Engineer: The target is an SRPBCC family protein from a Nitrosopumilales archaeon.

Target sequence: MNLMTHVSVKGTINASADDVWKTVSSFRDIEKYLPLVKSSVTEGSGLGAKRTCTVGTPDGKEVKINEEITNFDENAKSLTYEIAGFVPFPLENYKGTVKVADAGNNTCEIEWSGTFDAKGSESEATKMMNDVYVAAIDGLKKLLNG

Starting minibinder: SSSSSASAIAGIMFRFIIGLFLLEIMGEDPKERKEALESMIAYIEDVIEELKAQEDYDEDMLDHAKRKLEKYKEELREVQ

Co-folded model of the target and the binder:
Amino acid sequence: MNLMTHVSVKGTINASADDVWKTVSSFRDIEKYLPLVKSSVTEGSGLGAKRTCTVGTPDGKEVKINEEITNFDENAKSLTYEIAGFVPFPLENYKGTVKVADAGNNTCEIEWSGTFDAKGSESEATKMMNDVYVAAIDGLKKLLNG
Amino acid sequence: SSSSSASAIAGIMFRFIIGLFLLEIMGEDPKERKEALESMIAYIEDVIEELKAQEDYDEDMLDHAKRKLEKYKEELREVQ
Repeated sequence: MNLMTHVSVKGTINASADDVWKTVSSFRDIEKYLPLVKSSVTEGSGLGAKRTCTVGTPDGKEVKINEEITNFDENAKSLTYEIAGFVPFPLENYKGTVKVADAGNNTCEIEWSGTFDAKGSESEATKMMNDVYVAAIDGLKKLLNG
Repeated sequence: SSSSSASAIAGIMFRFIIGLFLLEIMGEDPKERKEALESMIAYIEDVIEELKAQEDYDEDMLDHAKRKLEKYKEELREVQ
């Protein structure tokens, strides 16, 4: 039996919702706030934008993760992205969602979430994605807190 | 003691899980598999040390890493 897994992390960033949304919605430069990404290349903007992330492997080599924005709502400051092609970890049907909401006083709340079918250990996949989202939000805090 | 950020551990564990997966799906070339096992064993030993250095380390992840380390060491011995 293969159940859909959902992971969600929320954080508060001391920057405007517009600034945080501009950063995450550009789909560019993710390595500047997510250190596990060595480099990234982005093609396009908004709906249909593609991003290739290069990440390291234990043997000192690299693997690429190709992502595409499959839902984009500028007014709601919400986007969904999916992984295209090869997925280098034991999950399928990954969808990531980023939402940014104004929280007043030049602050915002960000929610980074994902849904997927775990192929191996559900608890390991859940922890991996939770920790990635925490790291990304912490990186955004460091990049953007004014 | 190490004040390694949770972000650093996230990166290490992310690569660990990628490595486990890639080793699982790789082909049957004995030389390539031996090299991958050696690389993975060395990496897991580093993961274990990094997890132990955490003030509040995840015991389940440490146990998992130790089990994989032993499994891969045994497999490497059988390839000899």

Analyst: Every structure and outcome here is a model's prediction, with no binding measurements behind it.

Engineer: The first round makes binder swaps A6→R and G11→T in helix 1. A6 has no steady contact, and G11 grazes target L36. Keep or toss?

Analyst: Keep; predicted binding improves, making this the incumbent. R6 lies against target V134 and forms a salt bridge with D138, while T11 rests on target L36. Either added side chain could help by reaching previously unused surface.

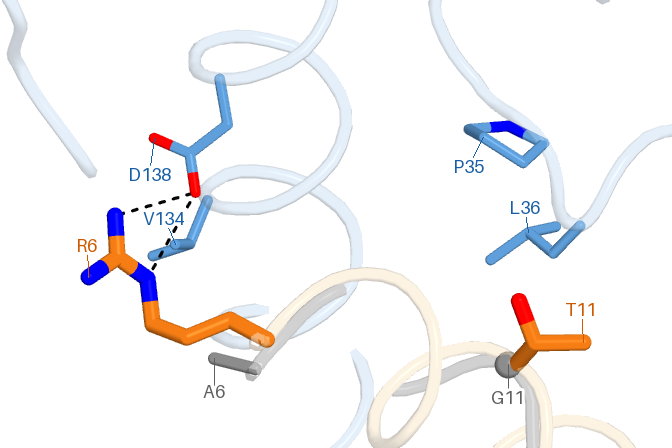
A6→R and G11→T beside target P35, L36, V134 and D138, with old side chains gray, new ones orange and target residues blue. Here and below, any dashes link polar atoms that lie close in one sampled model; the discussion ignores those that don't recur across predictions.

Engineer: Next come S4→D, R15→M, M61→Y and H64→L. S4 is free, and R15 touches target G56 near K38. In helix 3, M61 meets target K127, and H64 hydrogen-bonds to target E124. How does this compare with the incumbent?

Analyst: It is predicted to bind more tightly and takes over. D4 pairs with target K142. M15 covers target G56 and T57, removing a positive charge near K38. Y61 hydrogen-bonds to target D131 and the K127 backbone, and L64 leans on target E124. Better charge matching may contribute, but no swap is isolated.

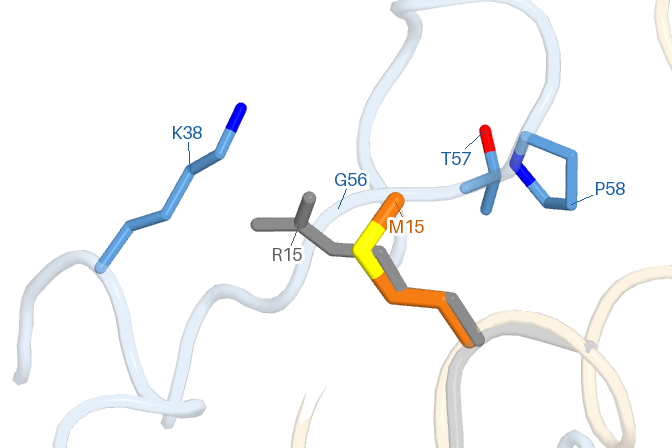
R15→M with target K38, G56, T57 and P58.

Engineer: D46 makes no lasting contact, while Y61 holds target K127 and D131. Would skipping D46→K with Y61→K mean missing a better binder?

Analyst: No, modelled binding is about the same, so the incumbent stays. K46 remains free, but K61 bridges to target D131 and binder D60 to target K127. These charge pairs may offset the lost tyrosine contacts.

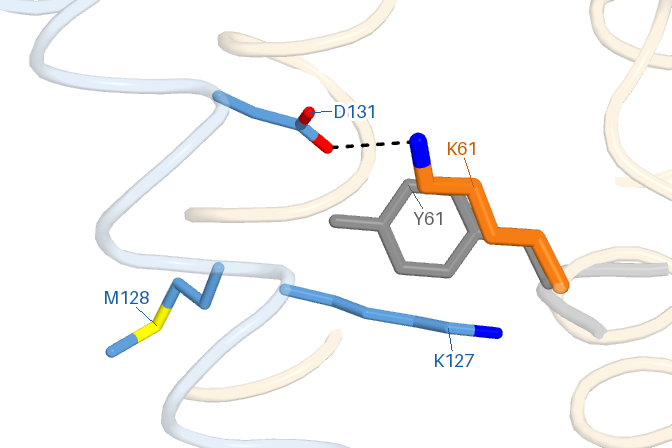
Y61→K with target K127, M128 and D131.

Engineer: S7 brushes target P35 and A135, F16 has no steady partner, and S39 in helix 2 touches target D59. Would S7→T, F16→L and S39→I be a step backward?

Analyst: No, a predicted step forward, and all are carried on. T7 settles against target P35 and A135, I39 keeps target D59, and L16 stays off the interface. Threonine's extra methyl plausibly suits those small nonpolar neighbours, though the other swaps may contribute.

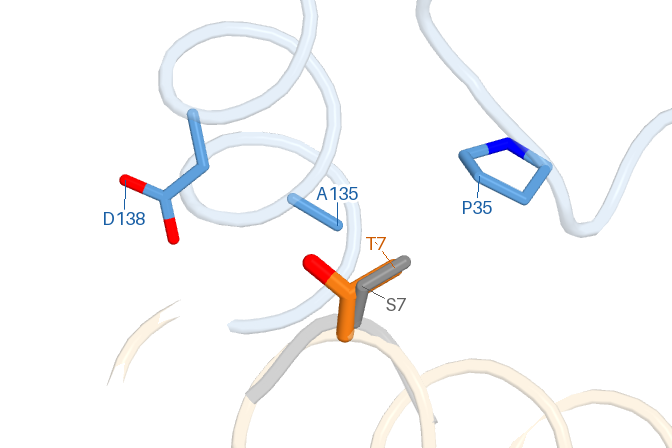
S7→T with target P35, A135 and D138.

Engineer: Are R6→Q, I17→F, D58→E and Y61→H favourable together? On the target, R6 holds V134 and D138, I17 touches P90 and M128, loop residue D58 pairs with K127, and Y61 meets K127 and D131.

Analyst: No, they are unfavourable for predicted binding and are dropped. Q6 loses the salt bridge, and F17 trades target P90 for E124. E58 and H61 retain polar links, but binder T7 and I18 lose target A135 and P88 respectively. A looser helix 1 may be the cost.

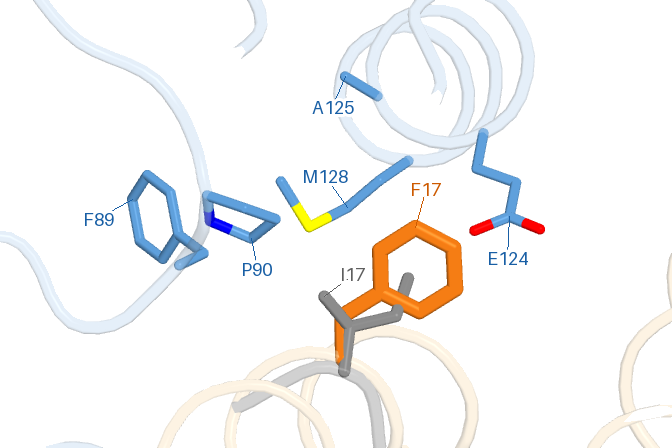
I17→F with target F89, P90, E124, A125 and M128.

Engineer: Evaluate S2→K, R67→E and R77→K. Only R67 has a steady contact, a salt bridge to target E124.

Analyst: There is no discernible effect on computed affinity, and the incumbent stands. None of the new residues engages the target, so that bridge seems dispensable.

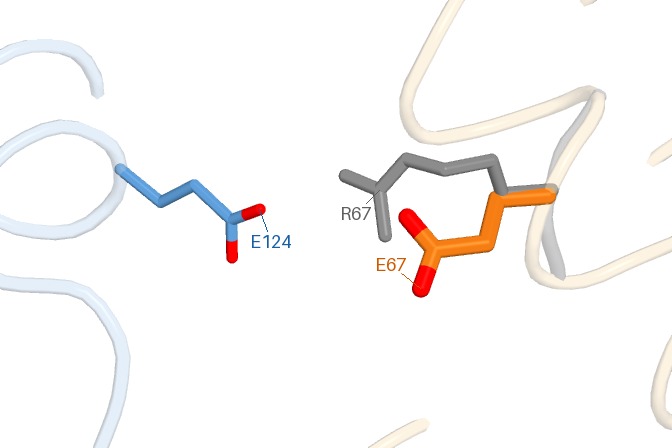
R67→E with target E124.

Engineer: Now D4→N, T11→Y, I17→L and L64→A. On the target, D4 pairs with K142, T11 touches L36, I17 meets P90 and M128, and L64 rests on E124. Keep or toss?

Analyst: Toss; predicted binding worsens sharply. N4 keeps a hydrogen bond to target K142, Y11 stays on L36, L17 trades M128 for F89, and A64 hardly reaches E124. Binder R6 also loses its partners. The bulky tyrosine might displace helix 1, or alanine might leave a gap; these causes can't be separated.

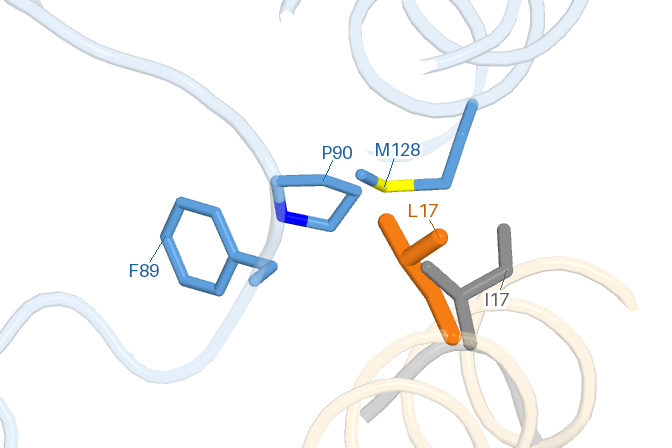
I17→L with target F89, P90 and M128.

Engineer: I18 sits against target V63 and P88, and Y72 is off the interface. Describe binding with I18→V and Y72→F.

Analyst: It is expected to match the incumbent, which remains. The shorter V18 only skims its target neighbours, and F72 touches none. Close packing at 18 appears optional.

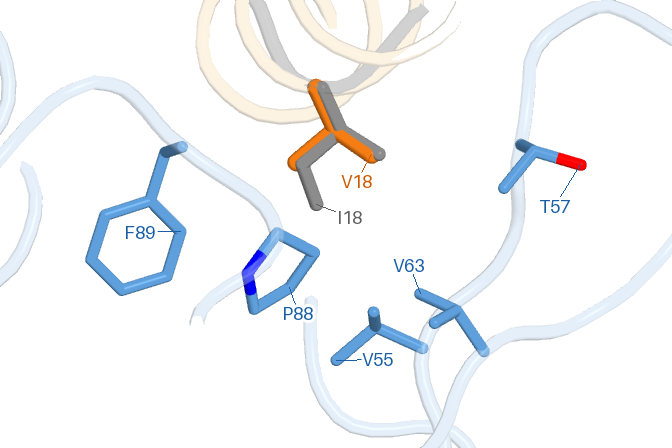
I18→V with target V55, T57, V63, P88 and F89.

Engineer: Take I17→F, I18→V and R67→E, where the old residues meet target P90 and M128, V63 and P88, and E124, respectively. Would omitting this variant forfeit a better binder?

Analyst: No, its predicted binding is similar, so nothing is adopted. F17 contacts target E124 and M128, V18 contacts P88 and F89, and E67 is unpaired. Phenylalanine is tolerated here, suggesting that the earlier decline with F17 involved its companion swaps.

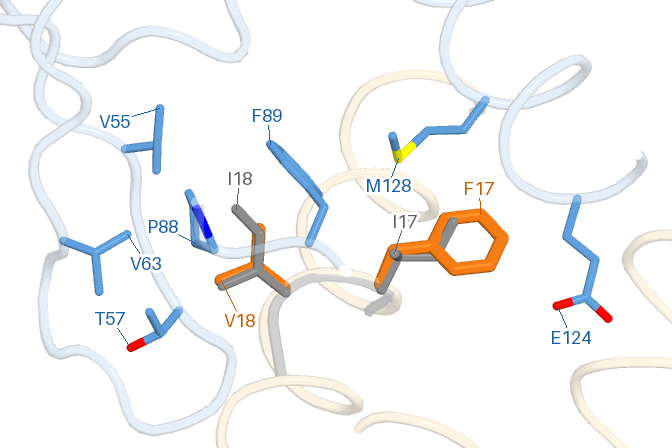
I18→V and I17→F with target V55, T57, V63, P88, F89, E124 and M128.

Engineer: Would I18→V, F21→L, I39→Y and R67→A set us back? F21 spans target F86, P88, F89 and P90. The others touch target V63 and P88, D59, and E124, respectively.

Analyst: Yes, modelled binding worsens, and the incumbent holds. L21 loses target F86 and P90, V18 keeps only P88, Y39 stays on D59, and A67 is unpaired. Since changes at 18 and 67 were tolerated before, suspicion falls on F21→L, which covers less of this aromatic, proline-rich loop, although I39→Y isn't excluded.

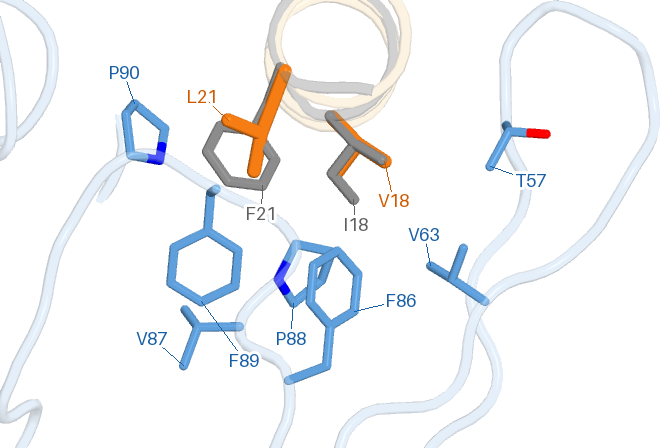
F21→L and I18→V with target T57, V63, F86, V87, P88, F89 and P90.

Engineer: In helix 2, A36 has no steady contact and Y43 lies on target P58. Are A36→M and Y43→F favourable?

Analyst: They are neutral for predicted binding and aren't kept. M36 grazes target D59, and F43 still covers target P58, so the tyrosine hydroxyl seems unnecessary.

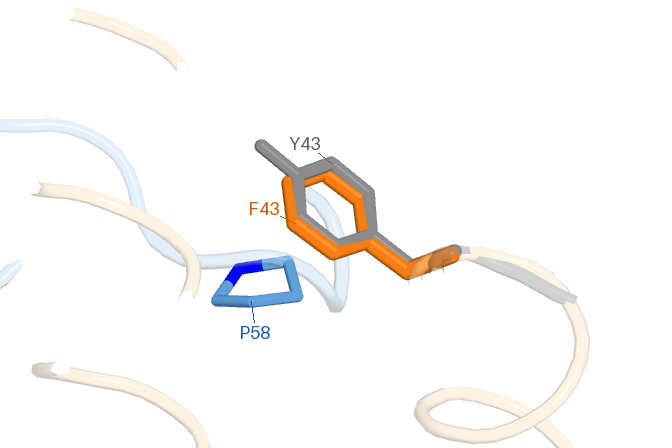
Y43→F with target P58.

Engineer: Evaluate I18→V with A36→M, again starting from I18 on target V63 and P88, and A36 free.

Analyst: Computed affinity is essentially unchanged, as is the incumbent. V18 retains target P88, and M36 reaches target D59. Methionine may gain little against a charged residue.

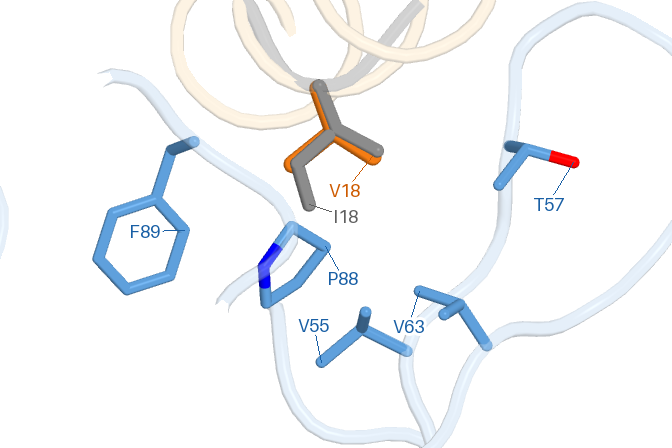
I18→V with target V55, T57, V63, P88 and F89.

Engineer: Consider L22→F, Y43→S, D58→S and L64→V. Their current target partners are F86, P58, K127 and E124, respectively. Keep or toss?

Analyst: Toss; predicted binding falls steeply. F22 adds target V63 and P88, while binder I18 slips off P88. S43 and V64 keep their partners, but S58 loses the salt bridge to target K127. Crowding at 22 or the smaller side chains elsewhere could be responsible.

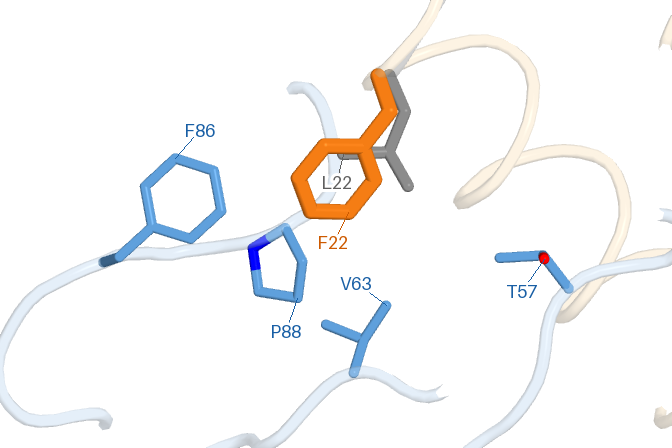
L22→F with target T57, V63, F86 and P88.

Engineer: F21 covers the target loop from F86 to P90, and L64 touches target E124. How does F21→V with L64→N compare?

Analyst: It is predicted to bind more weakly and is set aside, even though N64 hydrogen-bonds to target E124. Like leucine earlier, V21 loses target F86 and P90. That supports a need for the broad ring, though losing L64 may also matter.

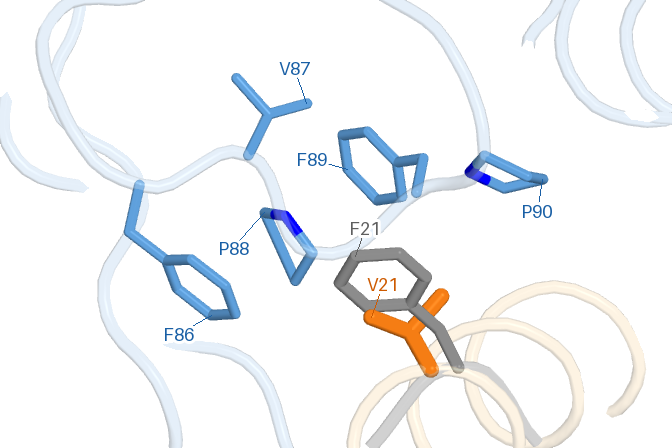
F21→V with target F86, V87, P88, F89 and P90.

Engineer: Y61 engages target K127 and D131, with L64 nearby on target E124. Would passing over Y61→R and L64→A mean missing a better binder?

Analyst: No, drop them; expected binding declines greatly. R61 forms a salt bridge with target D131, but A64 loses contact. Lysine at 61 was tolerated earlier, and both L64→A variants fare much worse, so leucine's bulk probably matters, perhaps in supporting helix 3.

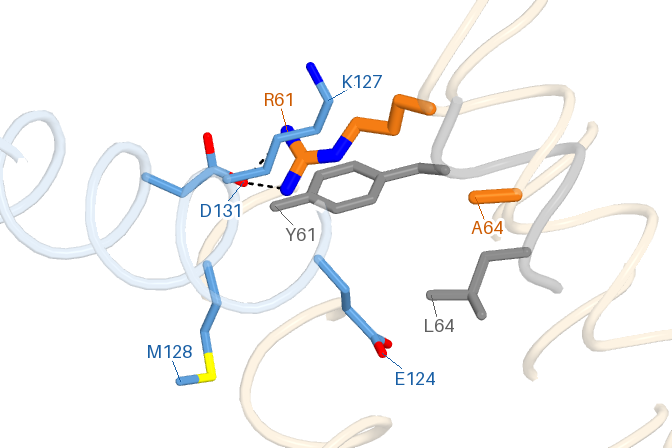
Y61→R and L64→A with target E124, K127, M128 and D131.

Engineer: F14 nestles among target L36, V55, F89, M128 and V132, and Y43 touches target P58. Would F14→E with Y43→F be a step backward?

Analyst: Yes, a large one in predicted binding, so the incumbent stays. E14 keeps only target L36 and V132, and binder T11, M15 and I18 lose contacts too. F43 remains on target P58 and was tolerated before. The likely cause is replacing a ring with a charge in a hydrophobic pocket.

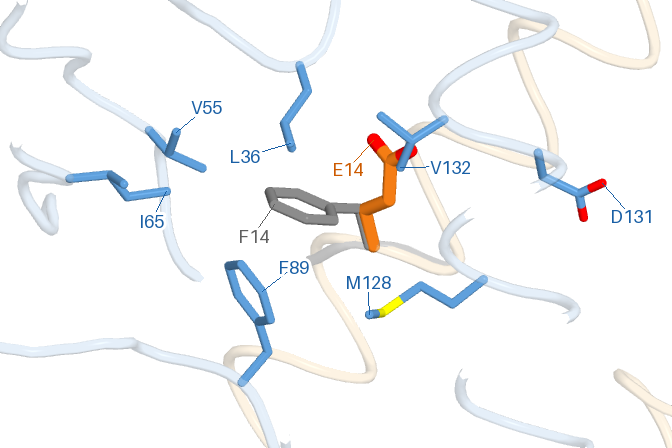
F14→E with target L36, V55, I65, F89, M128, D131 and V132.

Engineer: M15 lies along target G56 and T57, and Y43 on target P58. Are M15→Q and Y43→H favourable?

Analyst: Predicted binding is neither helped nor harmed, and neither is adopted. Q15 keeps target G56, and H43 keeps target P58. Both sites seem to accept more polar side chains.

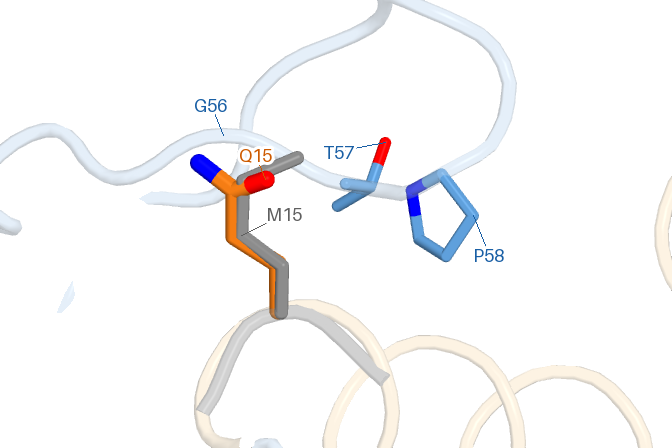
M15→Q with target G56, T57 and P58.

Engineer: Which design comes out best overall?

Analyst: The incumbent from round four, carrying S4→D, A6→R, S7→T, G11→T, R15→M, F16→L, S39→I, M61→Y and H64→L. Its predicted binding is far better than the starting design's, and its interface is modelled with confidence.

Final sequence: SSSDSRTAIATIMFMLIIGLFLLEIMGEDPKERKEALEIMIAYIEDVIEELKAQEDYDEDYLDLAKRKLEKYKEELREVQ

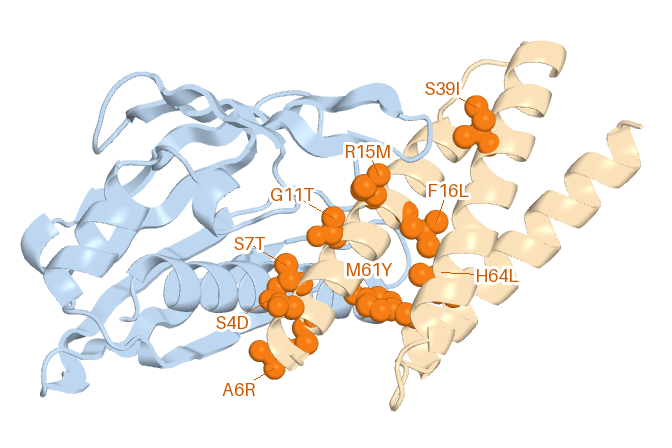
The final complex, with the target pale blue, the binder pale orange and side chains that differ from the start as orange spheres.

Engineer: What does this target want from a binder?

Analyst: The predictions favor a hydrophobic face on helix 1, with F14 in the pocket around target L36, F89 and M128, and F21 across the target's F86 to P90 loop. Beside that core, they favor threonines at binder 7 and 11, and complementary charges: binder D4, R6 and D58 opposite target K142, D138 and K127. On helix 3, they favor leucine at 64 and a partner for target D131 at 61, such as tyrosine or lysine.

Binder positions 15, 17, 18, 43 and 67 tolerate the substitutions seen in neutral rounds. The predictions argue against a charge at 14, smaller side chains at 21 and shrinking L64. Because swaps always came in groups, each of these preferences remains an inference.